# Designing a minibinder for an Ostreococcus CRAL-TRIO protein

The target is a CRAL-TRIO domain-containing protein from Ostreococcus.

Target sequence: MRASRDDASDDASDDAELLASAPDWLLAWFLRDRKLDADKARAKTLKYLEWRRSGYGESELKLSSEVAEEAASGKAVLLGERDAQNRPVVYVTLTKHDVETRELSRTCRLCVKLVDEALEQLRGEGAGAPETLMCVFDLRGFTMKNADIDFVKFFIKCIFDYFPKRISQVLLIEPPWVFTPVWQIVKPLMGKYAALVKQVKAKDAKAYFDPESTLFDA

Starting binder sequence: MSEYEKLVEEVKAEIEAFDDNSELKAEMKKTFKEVLDEMVERVKKNPNNEEEVIALFKFQLKVLEILKKE

A model of the two together, with the target as the first chain:
């Protein structure tokens, strides 16, 4: 019954082909993430690659006019400056995100595009460069119109499954009172990664950046 | 019964129905109850918060609905 059509090698051949497409830096990262457990690293790498093919490839991120329009809103940008630990910074301005008018897939793809760009910068810098990035969520003026649970679910999948340990710090700038219960509801979903999140005032956020930075001066 | 009062009862009912069959879900249920109680008190102390708390309770219902399907 092990005819040519019913061979495990068909599925193993597809997996092997997909893994062969993966650059060495990606394979090495998942090996470190899984503490050199090759089977778990392989499984996680395949899950990532299948996910990228499902809608997060180059054509969906770099060549999409819809993602470019989402980026042009300014709601999320990769900063031209680094933080005090020389990490790339993705800066999110929540008041520019309207849950009722956004298209979720565009927001999710913009997120992945910015993470890709940050990690590409780090790979181009070689030895001595940091291996992680920081996210800043500017919550000044935040209201419940900006509270996007569907994106929060996606972000959680990213930090657990697709970009494990790539984000080493999250700053929440000046959260208003209404954010406190939002965070209490979301925090359990973050699991161990909740410890990365610091709620700070703009003046205290300056300590995470170069003393010459003007990012929080206005 | 006002929209706000109806929403409070709806959130309370959904929290009570929330399945707490794991440590994570039990922690979530406890948090949902605490948020409900705290927001009700905030509106009592300052009625100007009612509109924003209505929006927050609608957000909480969306979270409960999503987790119910998970």
């Amino acid at each position: 019954m092990r005819a040519s059509r019913d061979d495990a090698s068909d599925d193993a051949s597809d997996d092997a082909e997909l893994l062969a497409s993966a650059p060495d830096w990606l394979l090495a990262w998942f090996l470190r993430d899984r503490k050199l457990d090759a089977d778990k690293a392989r499984a996680k790498t395949l899950k990532y690659l299948e996910w990228r093919r499902s809608g997060y490839g180059e054509s969906e991120l770099k060549l999409s006019s819809e993602v470019a329009e989402e980026a042009a809103s300014g709601k999320a940008v990769l900063l031209g400056e680094r933080d005090a630990q020389n990490r790339p910074v993705v800066y999110v301005t929540l008041t520019k995100h309207d849950v009722e008018t956004r298209e979720l897939s565009r927001t999710c793809r913009l997120c992945v595009k910015l993470v890709d760009e940050a990690l590409e910068q780090l790979r181009g810098e070689g030895a001595g460069a940091p291996e992680t990035l920081m996210c800043v969520f500017d919550l000044r003026g935040f209201t419940m119109k900006n509270a996007d649970i569907d994106f929060v679910k996606f972000f959680i999948k990213c930090i657990f499954d697709y970009f494990p340990k790539r984000i080493s710090q999250v700053l929440l700038i000046e959260p208003p009172w209404v954010f406190t219960p939002v965070w209490q509801i979301v925090k359990p979903l973050m699991g161990k990664y909740a410890a990365l999140v610091k709620q700070v005032k703009a003046k205290d956020a300056k300590a995470y950046f170069d003393p010459e930075s003007t990012l929080f001066d206005a | 019964m006002s929209e706000y009062e109806k929403l409070v009862e709806e959130v309370k009912a959904e929290i009570e129905a929330f399945d707490d069959n794991s440590e994570l879900k039990a922690e979530m249920k406890k948090t949902f109850k605490e948020v409900l109680d705290e927001m009700v008190e905030r509106v009592k102390k300052n009625p100007n918060n009612e509109e924003e708390v209505i929006a927050l309770f609608k957000f909480q219902l969306k979270v409960l609905e999503i987790l119910k399907k998970e």

All structures and outcomes here are computed predictions, and none has been tested by experiment.

## Along the binder's third helix

What does Leu56→Ile/Glu70→Met do to the starting binder? Leu56, in helix 3, packs against the target's Met144 and Pro181, while Glu70, at the chain's end, forms a salt bridge with the target's Lys153.

The pair is predicted to stabilize the complex and becomes the baseline, the design that the next trial builds on. Ile56 keeps leucine's partners and adds the target's Trp177 and Val178, whereas Met70 has no lasting contact. Elsewhere, the binder's Lys62 gains a salt bridge to the target's Asp150, and the binder's Glu52 loses its hold on Met144. Isoleucine's branched shape may suit this hydrophobic patch, but neither swap is tested alone, so neither can take the credit.

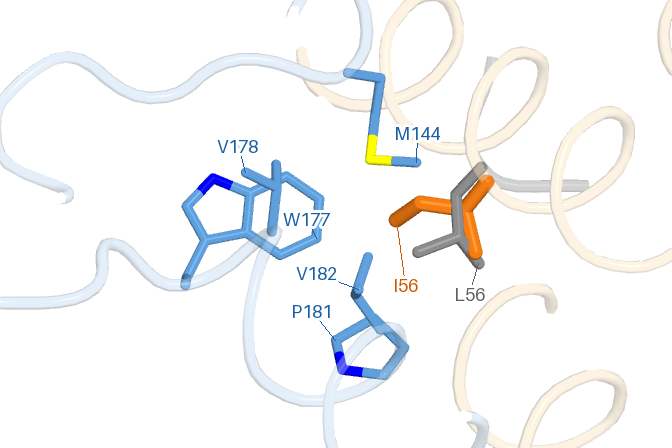
Leu56→Ile, with the old side chain in gray, the new one in orange and the target's Met144, Trp177, Val178, Pro181 and Val182 in blue. In every panel, a dashed line is a polar contact in that particular model; the text follows the consensus of the predictions, so the two can differ.

How does Gln60→Met fare? One turn farther along, this polar side chain rests against the target's Ile185.

It scores above the baseline and is carried forward. Met60 only grazes Ile185, so its direct contact does not explain the gain. Removing a polar amide from beside a hydrophobic surface may help, as may a small shift in fit: the binder's Leu24 now reaches the target's Leu189, though Ile56 loses the target's Val178.

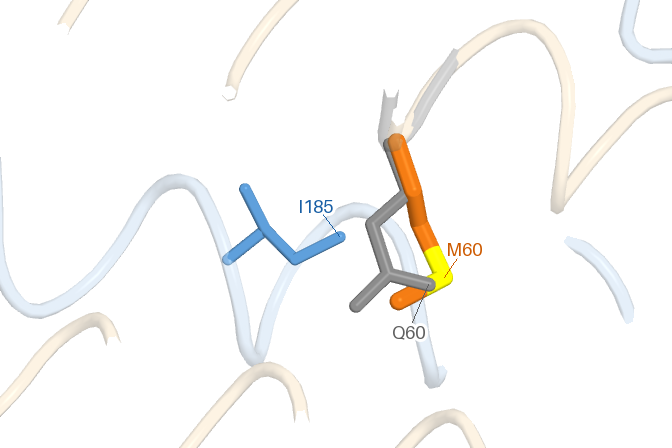
Gln60→Met beside the target's Ile185.

## Around the rim of the interface

Does side-chain length matter in Glu27→Asp? In the baseline, this helix 2 glutamate lies against the target's Pro188.

The predicted effect is neutral, and Glu27 stays. Aspartate keeps the charge but, being shorter, hardly reaches Pro188, which suggests that this contact contributes little.

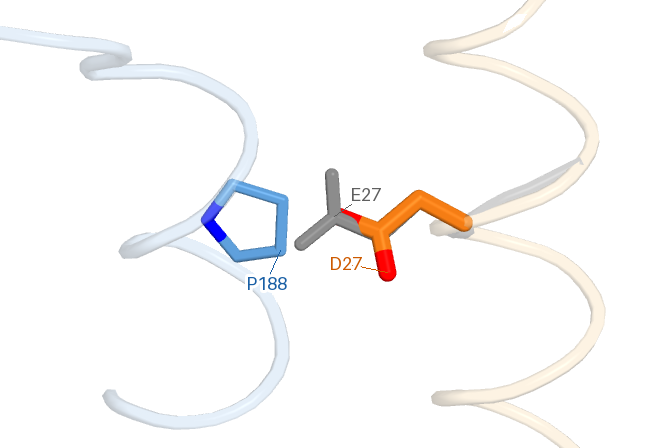
Glu27→Asp near the target's Pro188.

What happens with Glu38→Gly/Ile66→Val? Glu38, in helix 2, hydrogen-bonds to the target's Gln184, and Ile66, in helix 3, touches the target's Ile149 and Lys153.

The variant scores level with the baseline and is not kept. Gly38 makes no steady contact, and Val66 retains only Lys153. Meanwhile, the binder's Ile56 and Leu67 pick up the target's Val178 and Leu189, respectively. The lost contacts may be minor, or these gains may offset them.

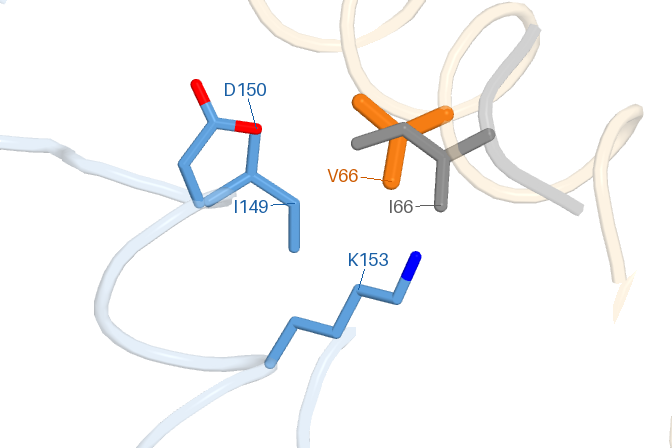
Ile66→Val with the target's Ile149, Asp150 and Lys153.

What comes of Glu52→Tyr? This glutamate, early in helix 3, packs against the target's Trp177 and Val178.

Predicted stability is about the same, so the baseline stands. Tyr52 touches the same residues. An aromatic ring can pair well with tryptophan, but here it seems to offer no more than glutamate's carbon chain does.

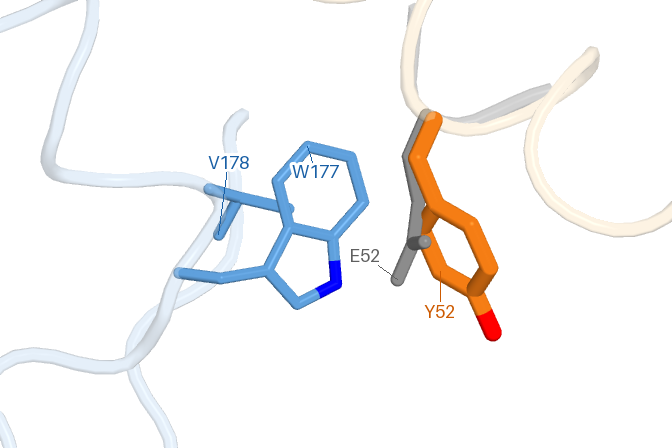
Glu52→Tyr beside the target's Trp177 and Val178.

How does the complex respond to Leu67→Arg? Leu67 sits near the end of helix 3 and only brushes the target's Leu189.

The swap is predicted to destabilize the complex severely and is discarded. The variant has no reliable modelled binding position, so its contacts cannot be read. Losing so light a touch hardly explains the drop. Arginine may instead force a charge into hydrophobic surroundings or disturb the packing of the binder's own helices.

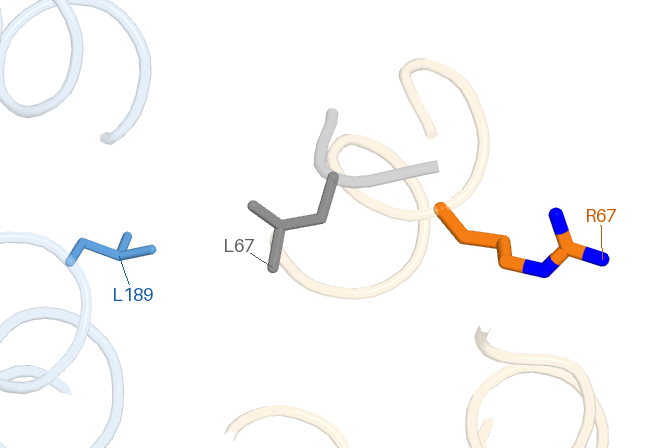
Leu67→Arg near the target's Leu189, with the variant laid onto the earlier design's pose.

What does reversing a charge with Glu38→Arg do? Glu38 supplies the hydrogen bond to the target's Gln184.

The variant scores about even with the baseline, which is retained. Arg38 makes only glancing contact with Gln184. With no second swap to compensate, this is clearer evidence that the hydrogen bond is dispensable, perhaps because water can satisfy these polar groups equally well.

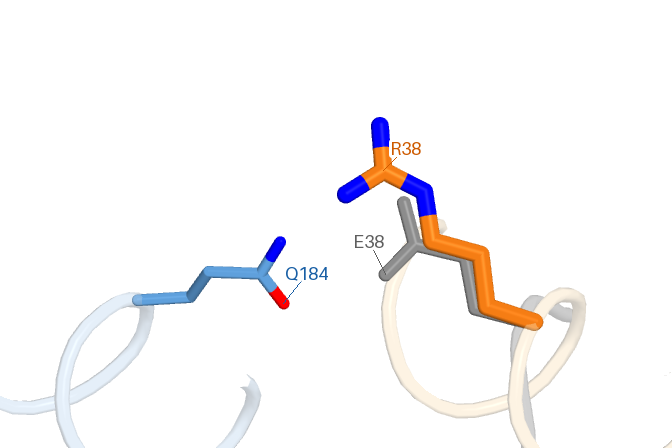
Glu38→Arg near the target's Gln184.

Does Lys45→Ala make a difference? This lysine, late in helix 2, has no steady contact with the target.

There is no appreciable predicted effect, and Lys45 remains. Ala45 also stays clear of the target, so the side chain and its charge probably have little bearing on the interface.

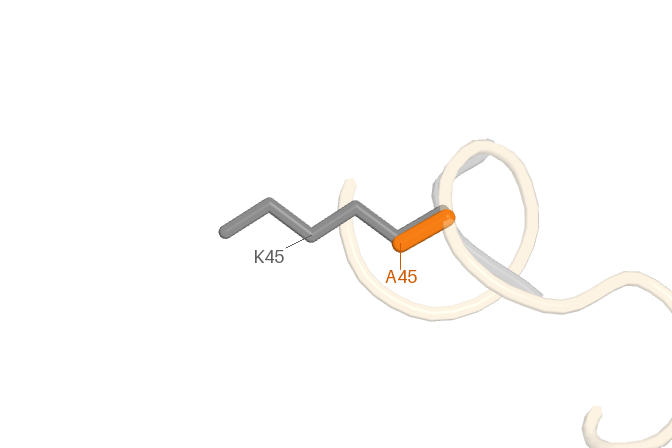
Lys45→Ala, with no target residue close enough to be drawn.

What follows from the larger side chains of Glu52→Arg/Ile66→Trp? Glu52 lies on the target's Trp177 and Val178, and Ile66 on its Ile149 and Lys153.

Together they score on a par with the baseline and are set aside. Arg52 keeps the same partners, while Trp66 keeps its own and extends to the target's Leu189. The binder's Ile56, Met60 and Leu67 also gain packing. Its Lys62, however, loses the salt bridge to the target's Asp150, while escaping the like charge of the target's Arg102. These changes may cancel, and more contact does not by itself improve the prediction.

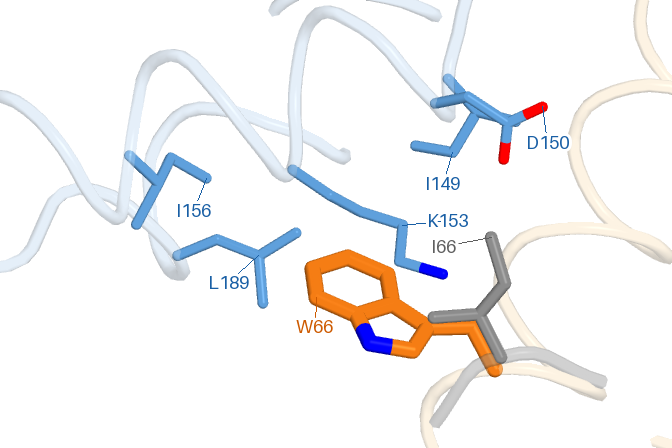
Ile66→Trp with the target's Ile149, Asp150, Lys153, Ile156 and Leu189.

## The surface from Ile149 to Leu189

How does Met28→Leu compare? From helix 2, Met28 spans the target's Ile185, Pro188 and Leu189.

The predicted effect is negligible, and methionine stays. Leu28 holds Pro188 and Leu189 but gives up Ile185, and the binder's Leu24 slips off Leu189. A similarly sized hydrophobic residue apparently covers enough of this patch.

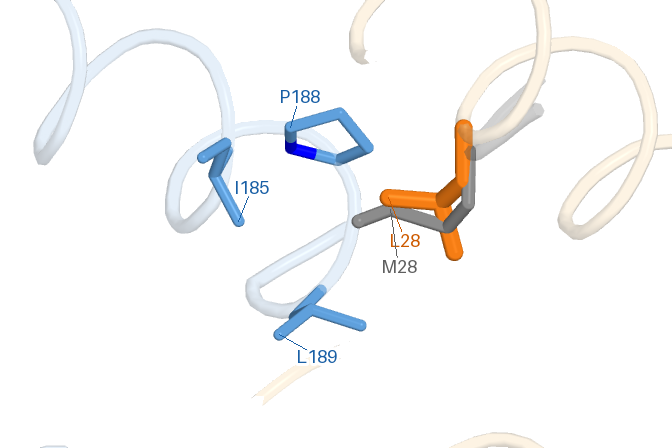
Met28→Leu beside the target's Ile185, Pro188 and Leu189.

What if two negative charges turn positive, in Glu27→Lys/Glu38→Arg? Glu27 touches the target's Pro188, and Glu38 hydrogen-bonds to its Gln184.

The pair scores neither above nor below the baseline and is not adopted. Lys27 still lies against Pro188, while Arg38 again just skims Gln184. Both target residues are uncharged, which may explain why the sign of the charge matters so little.

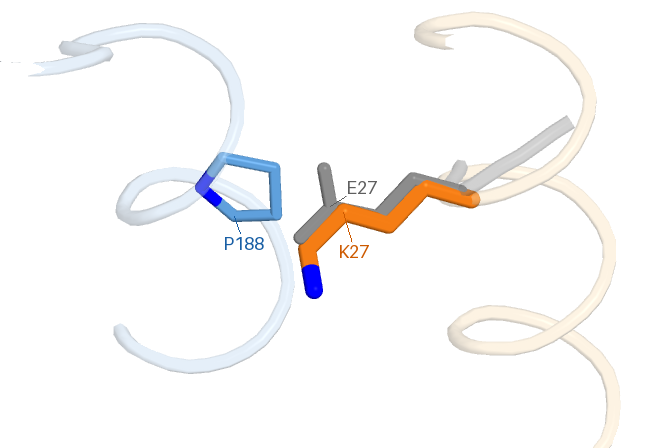
Glu27→Lys beside the target's Pro188.

What is the effect of Leu24→Ile/Phe59→Val? Leu24, in helix 2, packs on the target's Pro188 and Leu189. Phe59, in the middle of helix 3, nestles among the target's Met144, Ala147, Ile149, Val182 and Ile185.

The predicted effect is negative, so both original residues stay. Ile24 has no stable contact, and Val59 no longer reaches Ala147 or Val182. The binder's Glu27 and Met28 also lose packing, although its Glu52 regains a hydrogen bond to the target's Met144 backbone. Valine probably underfills the space that the phenyl ring occupied, but the loosening around position 24 could matter as well, and this trial cannot separate the two.

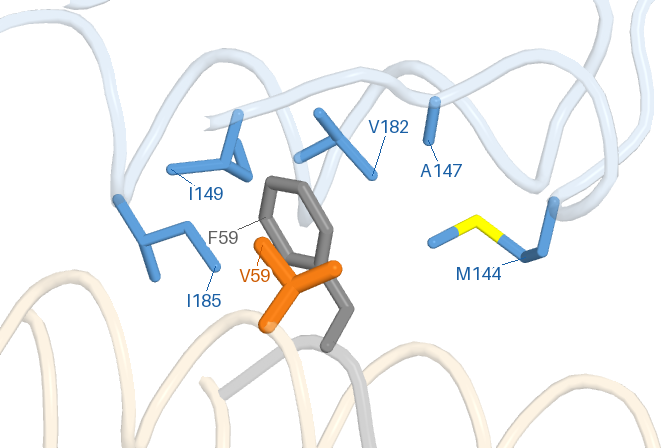
Phe59→Val among the target's Met144, Ala147, Ile149, Val182 and Ile185.

How does a polar side chain fare in Ile66→Gln? Ile66 rests against the target's Ile149 and Lys153.

It scores much like the baseline, which carries on unchanged. Gln66 trades that packing for hydrogen bonds to the target's Asp150 and Lys153. Lying where hydrophobic and charged surfaces meet, this position seems able to use either kind of chemistry.

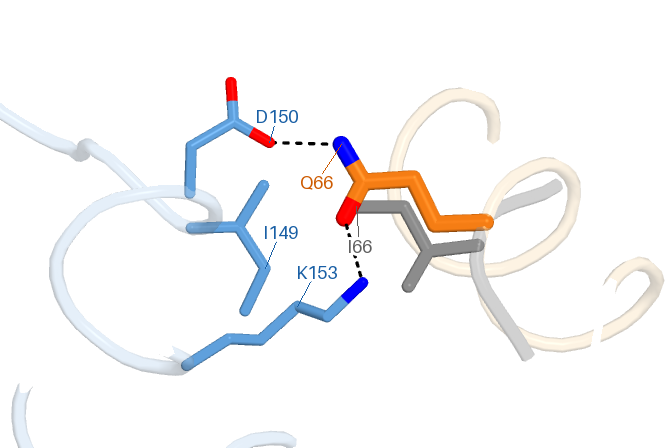
Ile66→Gln with the target's Ile149, Asp150 and Lys153.

## Around Trp177 and Pro188

What does Ala13→Lys/Glu52→Asp change? Ala13, in helix 1, makes no regular contact with the target, whereas Glu52 touches the target's Trp177 and Val178.

Predicted stability holds steady, and neither swap is kept. Lys13 remains off the interface, and Asp52 reaches both of glutamate's partners despite its shorter chain. With aspartate, tyrosine and arginine all accommodated, position 52 appears to demand no particular size or charge.

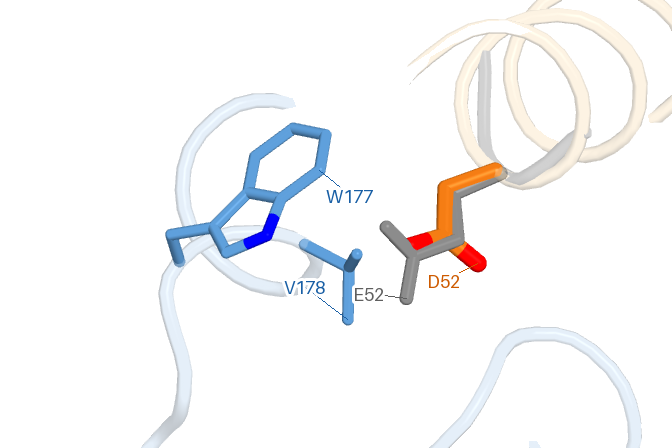
Glu52→Asp beside the target's Trp177 and Val178.

What about a hydrophobic residue, with Glu27→Ile? The baseline's glutamate leans on the target's Pro188.

The swap scores about the same and is left behind. Ile27 packs against Pro188 too. Since acidic, basic and hydrophobic residues all perform alike here, the position may be too exposed for its chemistry to count for much.

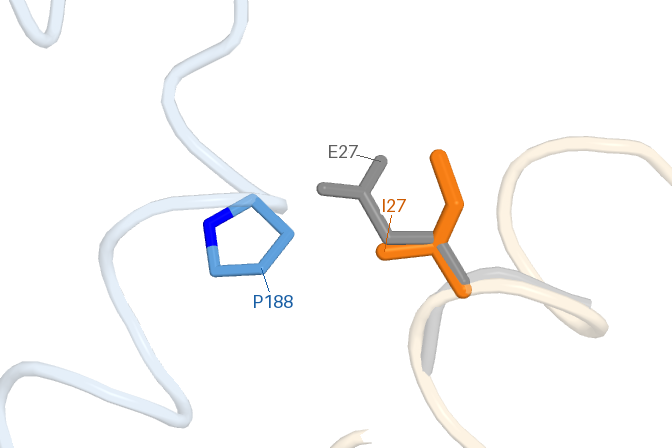
Glu27→Ile beside the target's Pro188.

How does Met28→Phe/Phe32→Asp play out? These residues sit a turn apart in helix 2, with Met28 on the target's Ile185, Pro188 and Leu189, and Phe32 on Ile185.

The pair is predicted to destabilize the complex and is dropped. Phe28 keeps Ile185 and Pro188 but loses Leu189, while Asp32 leaves Ile185 and only grazes the target's Gln184. The binder's Leu24, Glu27 and Thr31 lose packing too, as its Glu52 gains contact with the target's Thr143 and Met144. Placing a carboxylate where a ring covered hydrophobic surface is a plausible cause, though the bulkier Phe28 may share the responsibility.

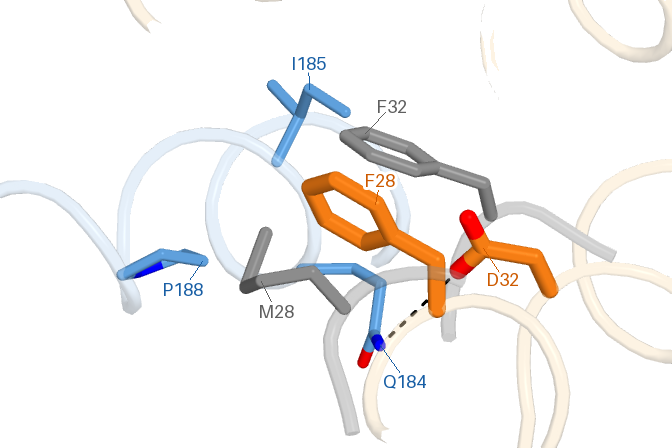
Met28→Phe/Phe32→Asp with the target's Gln184, Ile185 and Pro188, the old binder laid onto the new pose.

Does the charge matter in Arg42→Glu? This helix 2 arginine lies against the target's Trp177.

The predicted effect is close to nil, and Arg42 is retained. Glu42 also packs against Trp177. Arginine can form a cation–π interaction with tryptophan and glutamate cannot, so the tie suggests that simple contact is enough here.

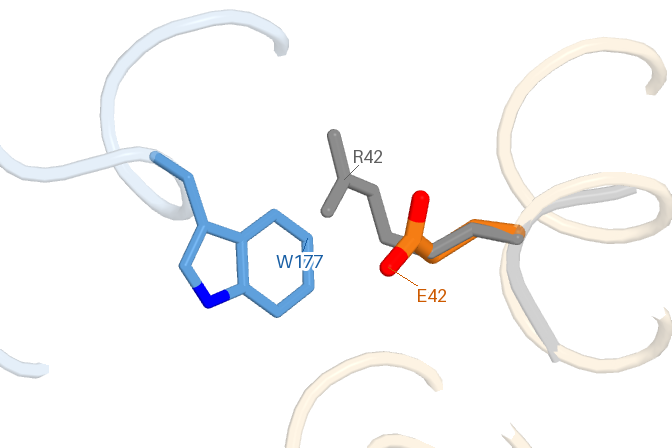
Arg42→Glu beside the target's Trp177.

## The interface as a whole

The best design carries Leu56→Ile/Gln60→Met/Glu70→Met. It scores far above the starting binder, and its interface is predicted with confidence.

Final binder sequence: MSEYEKLVEEVKAEIEAFDDNSELKAEMKKTFKEVLDEMVERVKKNPNNEEEVIAIFKFMLKVLEILKKM

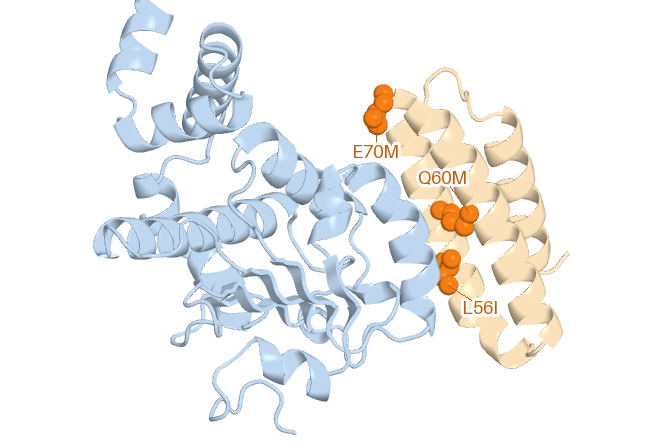
The whole final complex, with the target in pale blue, the binder in pale orange and the side chains that differ from the start as orange spheres.

The predictions favor a binder whose second and third helices cover the target's hydrophobic surface, from Met144 and Trp177 across Ile149 and Ile185 to Pro188 and Leu189. On helix 3, they favor a large hydrophobic side chain like Phe59, flanked by Ile56 and Val63, with methionine preferred to glutamine at position 60. On helix 2, Leu24, methionine or leucine at 28, and Phe32 provide the nonpolar cover. The evidence for positions 24, 32, 56 and 59 comes from paired swaps, and Val63 is supported only by its modelled contacts.

The rim is more forgiving. Binder positions 27, 38, 42, 52 and 66 accept varied chemistry with no predicted gain, and the hydrogen bond to the target's Gln184 appears optional.

Above all, the predictions argue against arginine at binder position 67, even though leucine there scarcely meets the target. They also disfavor shrinking Phe59 together with reshaping Leu24, and putting a charge at 32 together with a bulkier residue at 28. What they favor is keeping the hydrophobic center well filled and leaving charged side chains at its edges.